# Side-chain preferences of a minibinder against a DinB family protein

## The starting design

The starting design is a helical minibinder of 77 residues, modelled against a bacterial DinB family protein. All structures and binding outcomes described here are predictions, with no experimental measurements behind them.

Target sequence: MLPSPLRIEPIAGYTPTIGRLVGMLSYARSTTLAAVRGLTIPELDHLHDAESNSIGALLAHMAAVERSYQVLTFEARLLSAQEQAQWSTALQLGAAGRRALRGEPLEHYLDALAAARRSTLEALAARDDDWLERSVGPAPAINAHWAWFHVAEDEVNHRGQIRWLRARLPKPDTSEAVT

Starting binder sequence: DIEDEFLAALSREELEALADFLEGSRQGTSAGYEEFVRIMRNSSNPEVREYFFAAYFILLTDDNRDLLRRVERALRR

In silico complex, binder last:
Amino acid sequence: MLPSPLRIEPIAGYTPTIGRLVGMLSYARSTTLAAVRGLTIPELDHLHDAESNSIGALLAHMAAVERSYQVLTFEARLLSAQEQAQWSTALQLGAAGRRALRGEPLEHYLDALAAARRSTLEALAARDDDWLERSVGPAPAINAHWAWFHVAEDEVNHRGQIRWLRARLPKPDTSEAVT
Amino acid sequence: DIEDEFLAALSREELEALADFLEGSRQGTSAGYEEFVRIMRNSSNPEVREYFFAAYFILLTDDNRDLLRRVERALRR
């Protein structure tokens, strides 16, 4: 399939502003998928230094962020203690993330991202632009529009981190290889 | 944004609850989470109650290592 044109437009099946947000979310995702294409488990697990997040951890983080915003906006509530415990490692990262978020193939992370996104798109298709502009019930200082922009913003930010990390992965160059 | 104005508005009890939550979160657990939510929802400061939920998901989703250190510093005053 040819790359989509760089246009943000209404999308059939969504009201106009929601459709434009879906376009933004989809474009950001495409840049993430390009940034991680072909990465192996050792590359996904690689820690640049003692304080860094791995690429795999950043991918898990983005899925958990998206799921958290589904709860906040579609269910209009905070996370339960069980959900927070379940997702806290991917949400907060850090030392717990470095210990726990490893050993998984790229497909594991991409499947989680895709599953979260399918739920997002289904829920957005059931809503309209009026809903998008409303304050979020438990968080009245924000609206659903900001929340879903922020999901895209979080992904773009972490995709930038992923590109930085990928460029600095140990090289599997066979030319200097152990000949 | 969460840093200067939000932290300055918190009582000592609220700072302690936030520090406990952040430490539990760094350990990959829910320790301190329910108490943090309860204390912040019931803050006597209406700005804390209002902005808690705006900041809440940022607190959950950001690398919070620097924030915990700042909270701990504020508690030592």
């Amino acid at each position: 399939m040819l790359p989509s044109p760089l246009r943000i437009e209404p999308i059939a099946g969504y009201t106009p502003t929601i459709g434009r947000l879906v376009g933004m979310l989809s474009y950001a995702r495409s840049t993430t998928l390009a940034a991680v294409r072909g990465l192996t488990i050792p590359e996904l697990d690689h820690l640049h230094d003692a304080e860094s997040n791995s690429i795999g951890a950043l991918l898990a983080h983005m899925a958990a962020v998206e799921r958290s915003y589904q709860v906040l906006t579609f269910e209009a509530r905070l996370l339960s203690a069980q959900e927070q415990a379940q997702w806290s490692t991917a949400l907060q990262l850090g030392a717990a993330g470095r210990r726990a978020l490893r050993g998984e193939p790229l497909e594991h992370y991409l499947d989680a991202l895709a599953a979260a996104r399918r739920s997002t798109l289904e829920a957005l298709a059931a809503r309209d632009d009026d809903w998008l502009e409303r304050s979020v019930g438990p968080a009245p200082a924000i609206n659903a529009h900001w929340a879903w922009f922020h999901v895209a913003e979080d992904e773009v930010n972490h995709r930038g981190q992923i590109r930085w990390l990928r460029a600095r992965l140990p090289k599997p160059d066979t030319s200097e290889a152990v000949t | 944004d969460i840093e200067d104005e939000f932290l300055a508005a918190l009582s000592r009890e609220e700072l302690e609850a936030l520090a406990d939550f952040l430490e539990g979160s760094r350990q990959g657990t829910s320790a301190g989470y329910e108490e943090f939510v309860r204390i912040m929802r019931n803050s006597s400061n209406p700005e804390v109650r209002e902005y808690f939920f705006a900041a809440y998901f940022i607190l959950l989703t950001d690398d919070n290592r620097d924030l915990l250190r700042r909270v701990e510093r504020a508690l030592r005053r």

Binder helix 4 supplies much of the interface. Its F53 rests on target P138 and A139, its F57 on target S68, Y69 and L72, and its Y56 and L60 on target L78 and L79, respectively. The backbone of binder L59 and L60 hydrogen-bonds to target Q92, which also meets S25 of binder helix 2. From helix 3, binder Y33 lies against target L79, A81 and Q84. In the loop after helix 4, binder R65 sits near target E51 and R98.

Each trial tests a mutation in the parent, meaning the best design up to that point.

## The target surface from V65 to Q92

Trial 1 tests S25A, and the variant outperforms the starting design in silico. Binder A25 keeps the serine's packing against target Q92 and adds a backbone hydrogen bond to target S88, while binder T61 loses touch with target V65. Alanine favors helices more than serine does, so it may steady helix 2 against the target. S25A is carried forward.

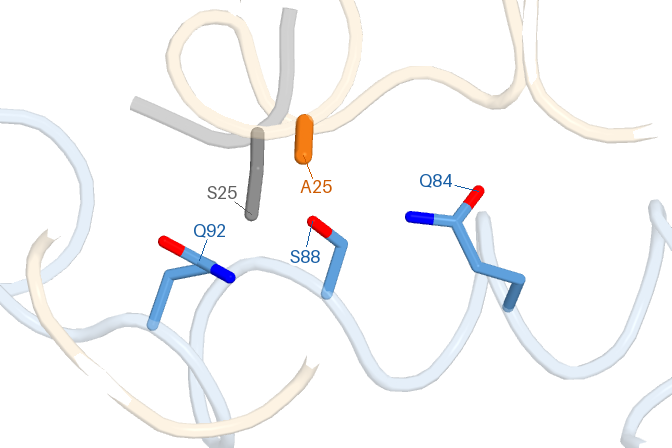
S25A near target Q84, S88 and Q92, with the old side chain in gray, the new one in orange and target residues in blue. Only one of the repeated predictions is pictured each time, with dashes for its possible hydrogen bonds; the description keeps to bonds found in a majority of the models.

In trial 2, F57R lowers predicted affinity. The binder's phenylalanine packs against target S68 and Y69, whereas the arginine lies against target W146. Binder Y56 and L60 also lose their contacts with target L79, and L60 its hydrogen bond to target Q92. Despite new packing elsewhere, a flexible, charged chain seems a poor substitute for the ring on this largely nonpolar surface. The parent keeps F57.

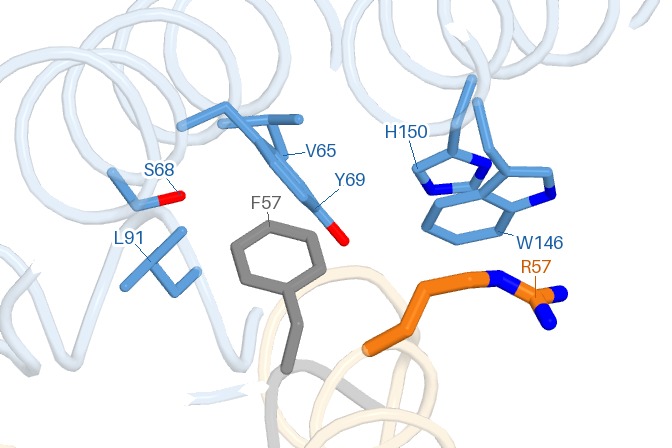
F57R with target V65, S68, Y69, L91, W146 and H150.

Trial 3 introduces V37L, which leaves predicted affinity about the same. Binder V37, in helix 3, only grazes target L78, and the longer leucine packs against it. Binder T61 meanwhile loses its contact with target L91, so the changes may offset each other. The mutation is not kept.

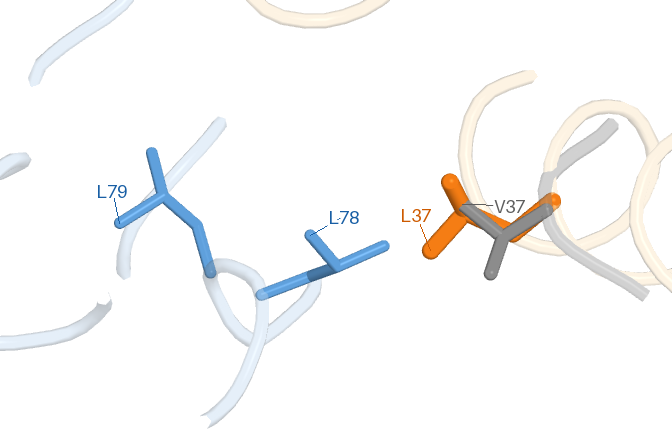
V37L beside target L78 and L79.

T29F, in trial 4, is expected to hurt binding severely. Binder T29 sits in the loop between helices 2 and 3, making only marginal contact with target Q84. The variant cannot be placed reliably on the target, so no new contacts explain the result. A bulky ring may crowd the interface or distort the loop. T29 stays.

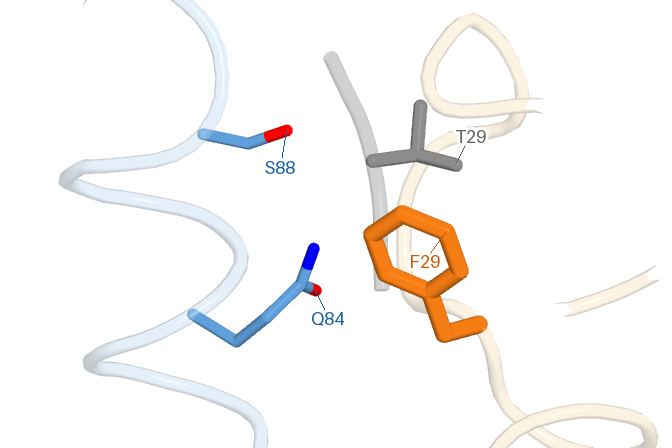
T29F laid onto the parent's pose, with target Q84 and S88.

Trial 5 makes T61L, and predicted affinity decreases. At the end of helix 4, binder T61 packs against target L91, while the leucine reaches target V65, H150 and D154 instead. Binder V37, M40 and F57 gain contacts, but F57 parts from target S68 and binder L60 from target L79. The site may suit compact threonine better than a longer nonpolar chain that approaches polar residues. The parent is unchanged.

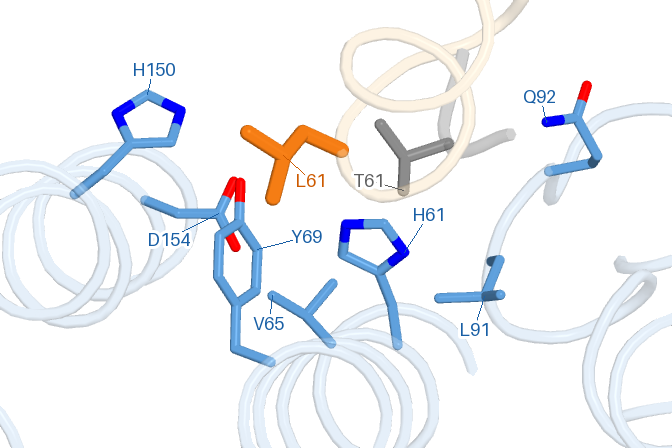
T61L among target H61, V65, Y69, L91, Q92, H150 and D154.

## Binder helix 2 and the target loop around P138

With R26Q in trial 6, predicted affinity is essentially unchanged. Binder residue 26, in helix 2, brushes target A96 in both forms, and the glutamine also skims target R99. The positive charge appears to matter little. Other contacts are traded, including the hydrogen bond from binder A25 to target S88, whose loss suggests it is dispensable. R26 is retained.

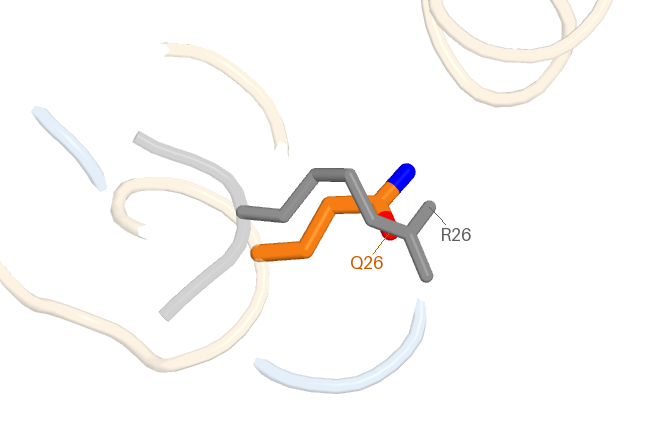
R26Q, with no target residue close enough to be drawn.

The F21I variant of trial 7 is expected to be a much weaker binder. Binder F21 has only slight contact with target Q84, and the variant adopts no dependable binding position. Direct contacts therefore do not explain the loss. The ring may support the binder's own fold, which the smaller, β-branched isoleucine could unsettle. The mutation is dropped.

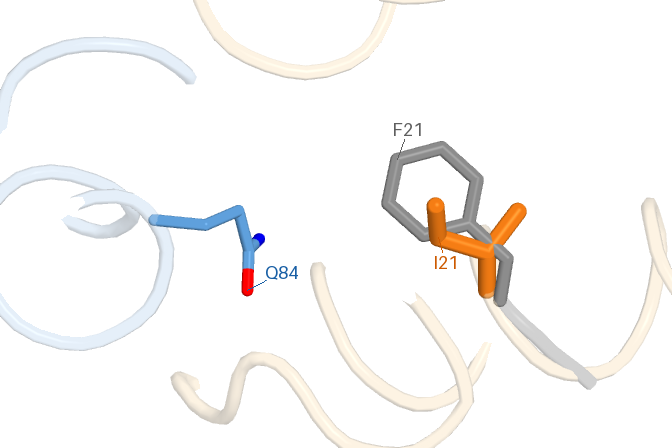
F21I laid onto the parent's pose, with target Q84.

Trial 8 tests F53R, which underperforms the parent in silico. Binder F53 covers target P138 and A139, but with arginine there the modelled arrangement of the complex becomes uncertain. These nonpolar loop residues offer no side-chain partner for a charge, which plausibly accounts for the decline. F53 remains.

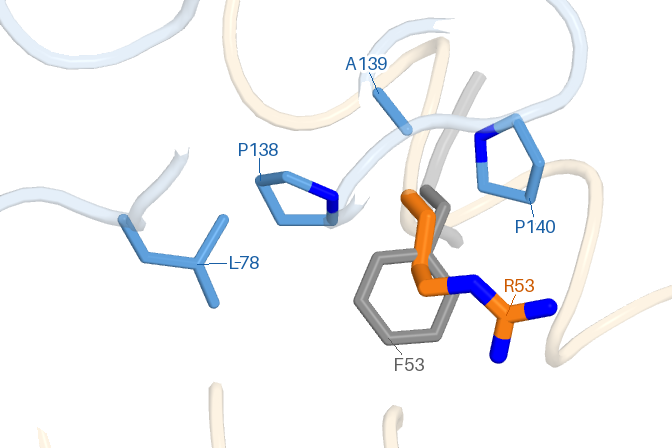
F53R with target L78, P138, A139 and P140.

In trial 9, A54S is expected neither to help nor to hurt. Alanine and serine at this position in binder helix 4 both sit just within reach of target A141. The added hydroxyl makes no new interaction with the target, and the parent keeps its alanine.

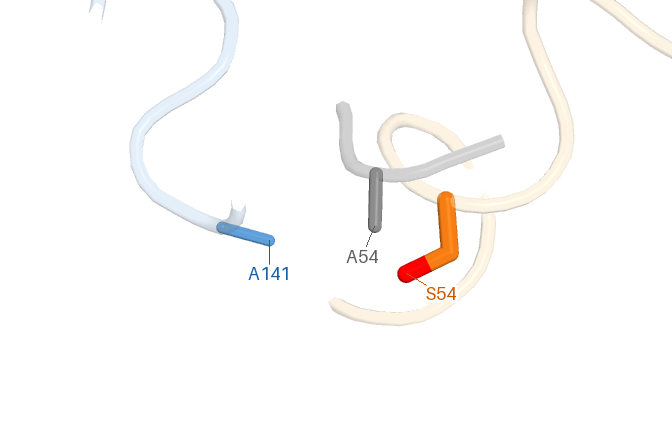
A54S next to target A141.

F53M, in trial 10, performs about as well as the parent in silico. The binder's methionine preserves the packing on target P138 and exchanges target A139 for L78. Together with F53R, this suggests that the position needs a sizeable nonpolar side chain, though not necessarily an aromatic one. With no clear gain, the mutation is not adopted.

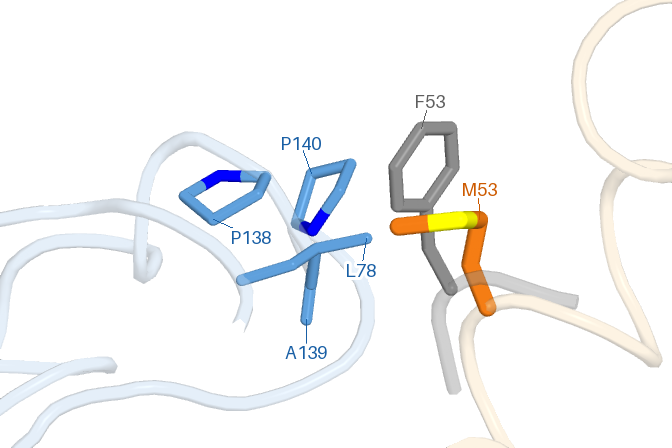
F53M with target L78, P138, A139 and P140.

## Polar contacts at target Q84 and R98

Trial 11 introduces Y33T, and predicted affinity is much higher. Binder Y33 spreads across target L79, S80, A81 and Q84 and hydrogen-bonds to the backbone of L79. The threonine instead hydrogen-bonds to target Q84, and its neighbors follow: binder T29 forms a backbone hydrogen bond to Q84, and binder S30 moves from target A85 onto Q84. Binder V37 also settles on target L78, while binder A25 and E34 let go of target S88 and A81, respectively.

Removing the large ring probably lets helix 3 and the preceding loop sit more snugly around target Q84. The new parent carries S25A+Y33T.

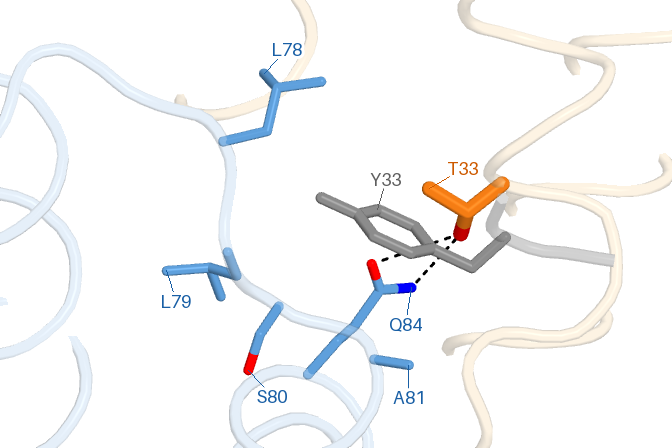
Y33T with target L78, L79, S80, A81 and Q84.

In trial 12, R65E is expected to help binding. Binder R65 hydrogen-bonds to the backbone of target E51, but holds its positive charge close to target R98. The glutamate gives up that hydrogen bond, forms a salt bridge with R98 and packs against target G94. Turning repulsion into attraction is the likely source of the gain. The parent becomes S25A+Y33T+R65E.

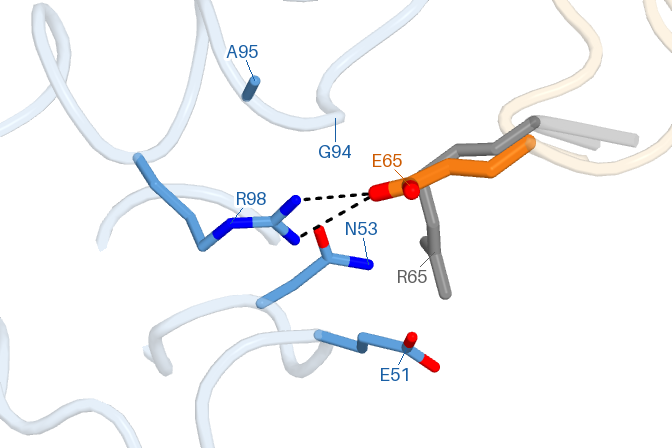
R65E with target E51, N53, G94, A95 and R98.

## Binder helix 4 and the interface margins

Trial 13 makes F57L, and predicted affinity decreases sharply. In this parent, binder F57 nestles among target S68, Y69, L72, R77, L78 and L79. The leucine packs against target I142 instead, and the binder shifts, with its F53 leaving target R77 and L78 and its Y51 leaving target A141. Since both arginine and leucine underperform here, the pocket appears to need the broad aromatic ring, and hydrophobicity alone seems insufficient. F57 is kept.

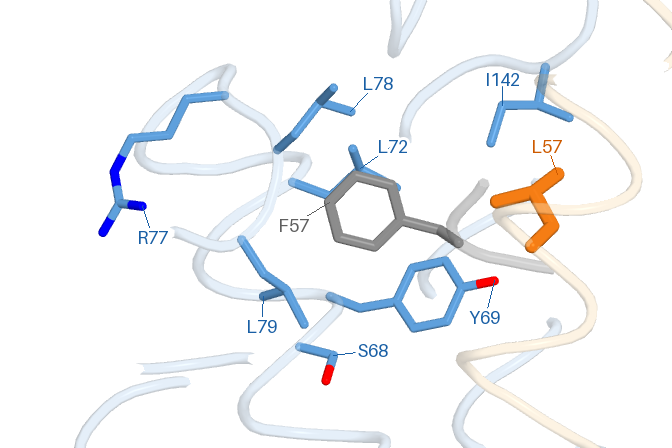
F57L with target S68, Y69, L72, R77, L78, L79 and I142.

R41E, in trial 14, gives a variant expected to be a weaker binder. Neither side chain at this position in binder helix 3 touches the target consistently, so the contacts offer no explanation. The charge reversal might act through longer-range electrostatics or the binder's own stability. The parent keeps R41.

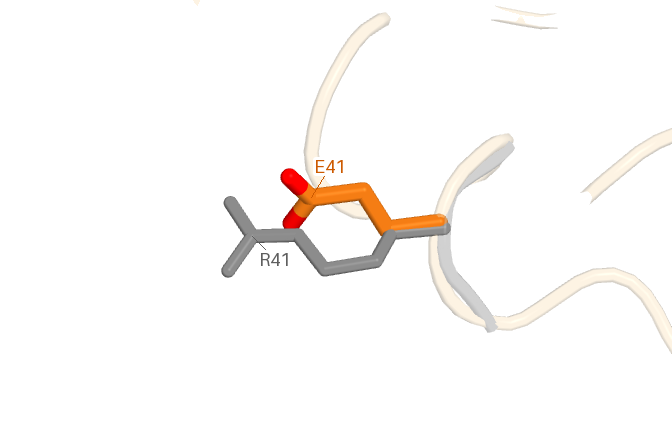
R41E, with no target residue near enough to be drawn.

In trial 15, T61D underperforms in silico. Binder T61 now packs against target V65, Y69 and L91, and the aspartate retains only V65. Binder D63 also loses target L93, although binder Y56 gains packing on target Q84. A carboxylate is probably costly among these nonpolar neighbors. Leucine also lowers predicted affinity here, which points to a preference for threonine's compact, uncharged shape. T61 stays.

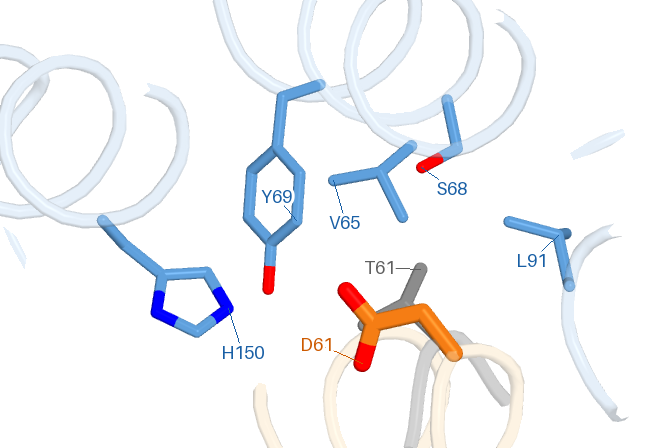
T61D with target V65, S68, Y69, L91 and H150.

Trial 16 tests R26Q in the current parent, and predicted affinity holds roughly steady. Binder R26 now packs against target Q92, and glutamine does the same. As before, the contact seems not to depend on charge, and the mutation is not carried forward.

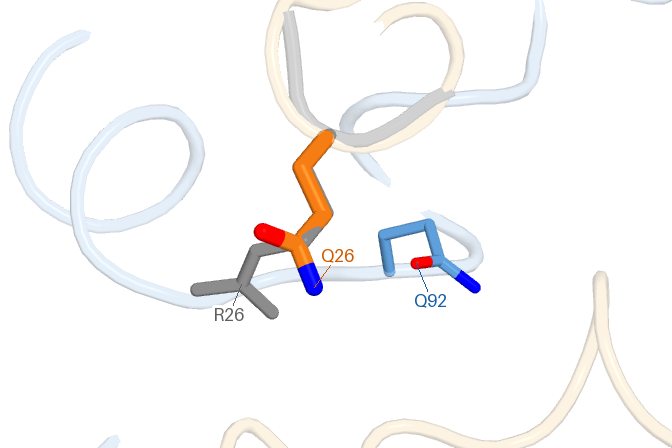
R26Q beside target Q92.

## The final design and what the target favors

The best design is S25A+Y33T+R65E. Its interface is modelled with confidence, and it far outperforms the starting design in silico.

Final binder sequence: DIEDEFLAALSREELEALADFLEGARQGTSAGTEEFVRIMRNSSNPEVREYFFAAYFILLTDDNEDLLRRVERALRR

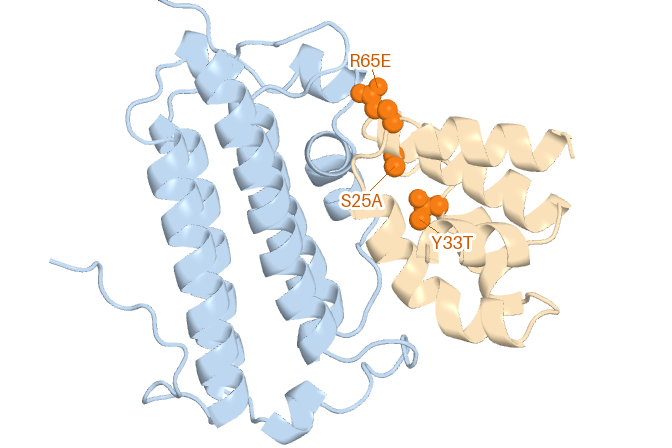
The final complex, with the target in pale blue, the binder in pale orange and the side chains changed by S25A+Y33T+R65E as orange spheres.

The predictions favor a nonpolar core on binder helix 4. Position 57 prefers phenylalanine in the pocket lined by target Y69, L72, L78 and L79. Position 53 accepts phenylalanine or methionine against target L78 and P138, and position 61 prefers threonine beside target V65 and L91. Binder Y56 and L60 complete this surface, and the backbone of binder L59, L60 and D62 hydrogen-bonds to target Q92, although these residues are not varied in the trials.

Around the core, the predictions favor a small hydrogen-bonding side chain at binder position 33 to meet target Q84, the source of the largest gain. They also favor alanine at binder position 25 against target Q92 and an acidic residue at binder position 65 opposite target R98. Binder positions 26, 37 and 54 tolerate the modest changes tried.

The models disfavor charge at binder positions 53, 57 and 61, leucine at 57 or 61, and a bulky ring at 29 or 33. Binder F21 and R41 also appear best left in place, even though they have little direct contact with the target.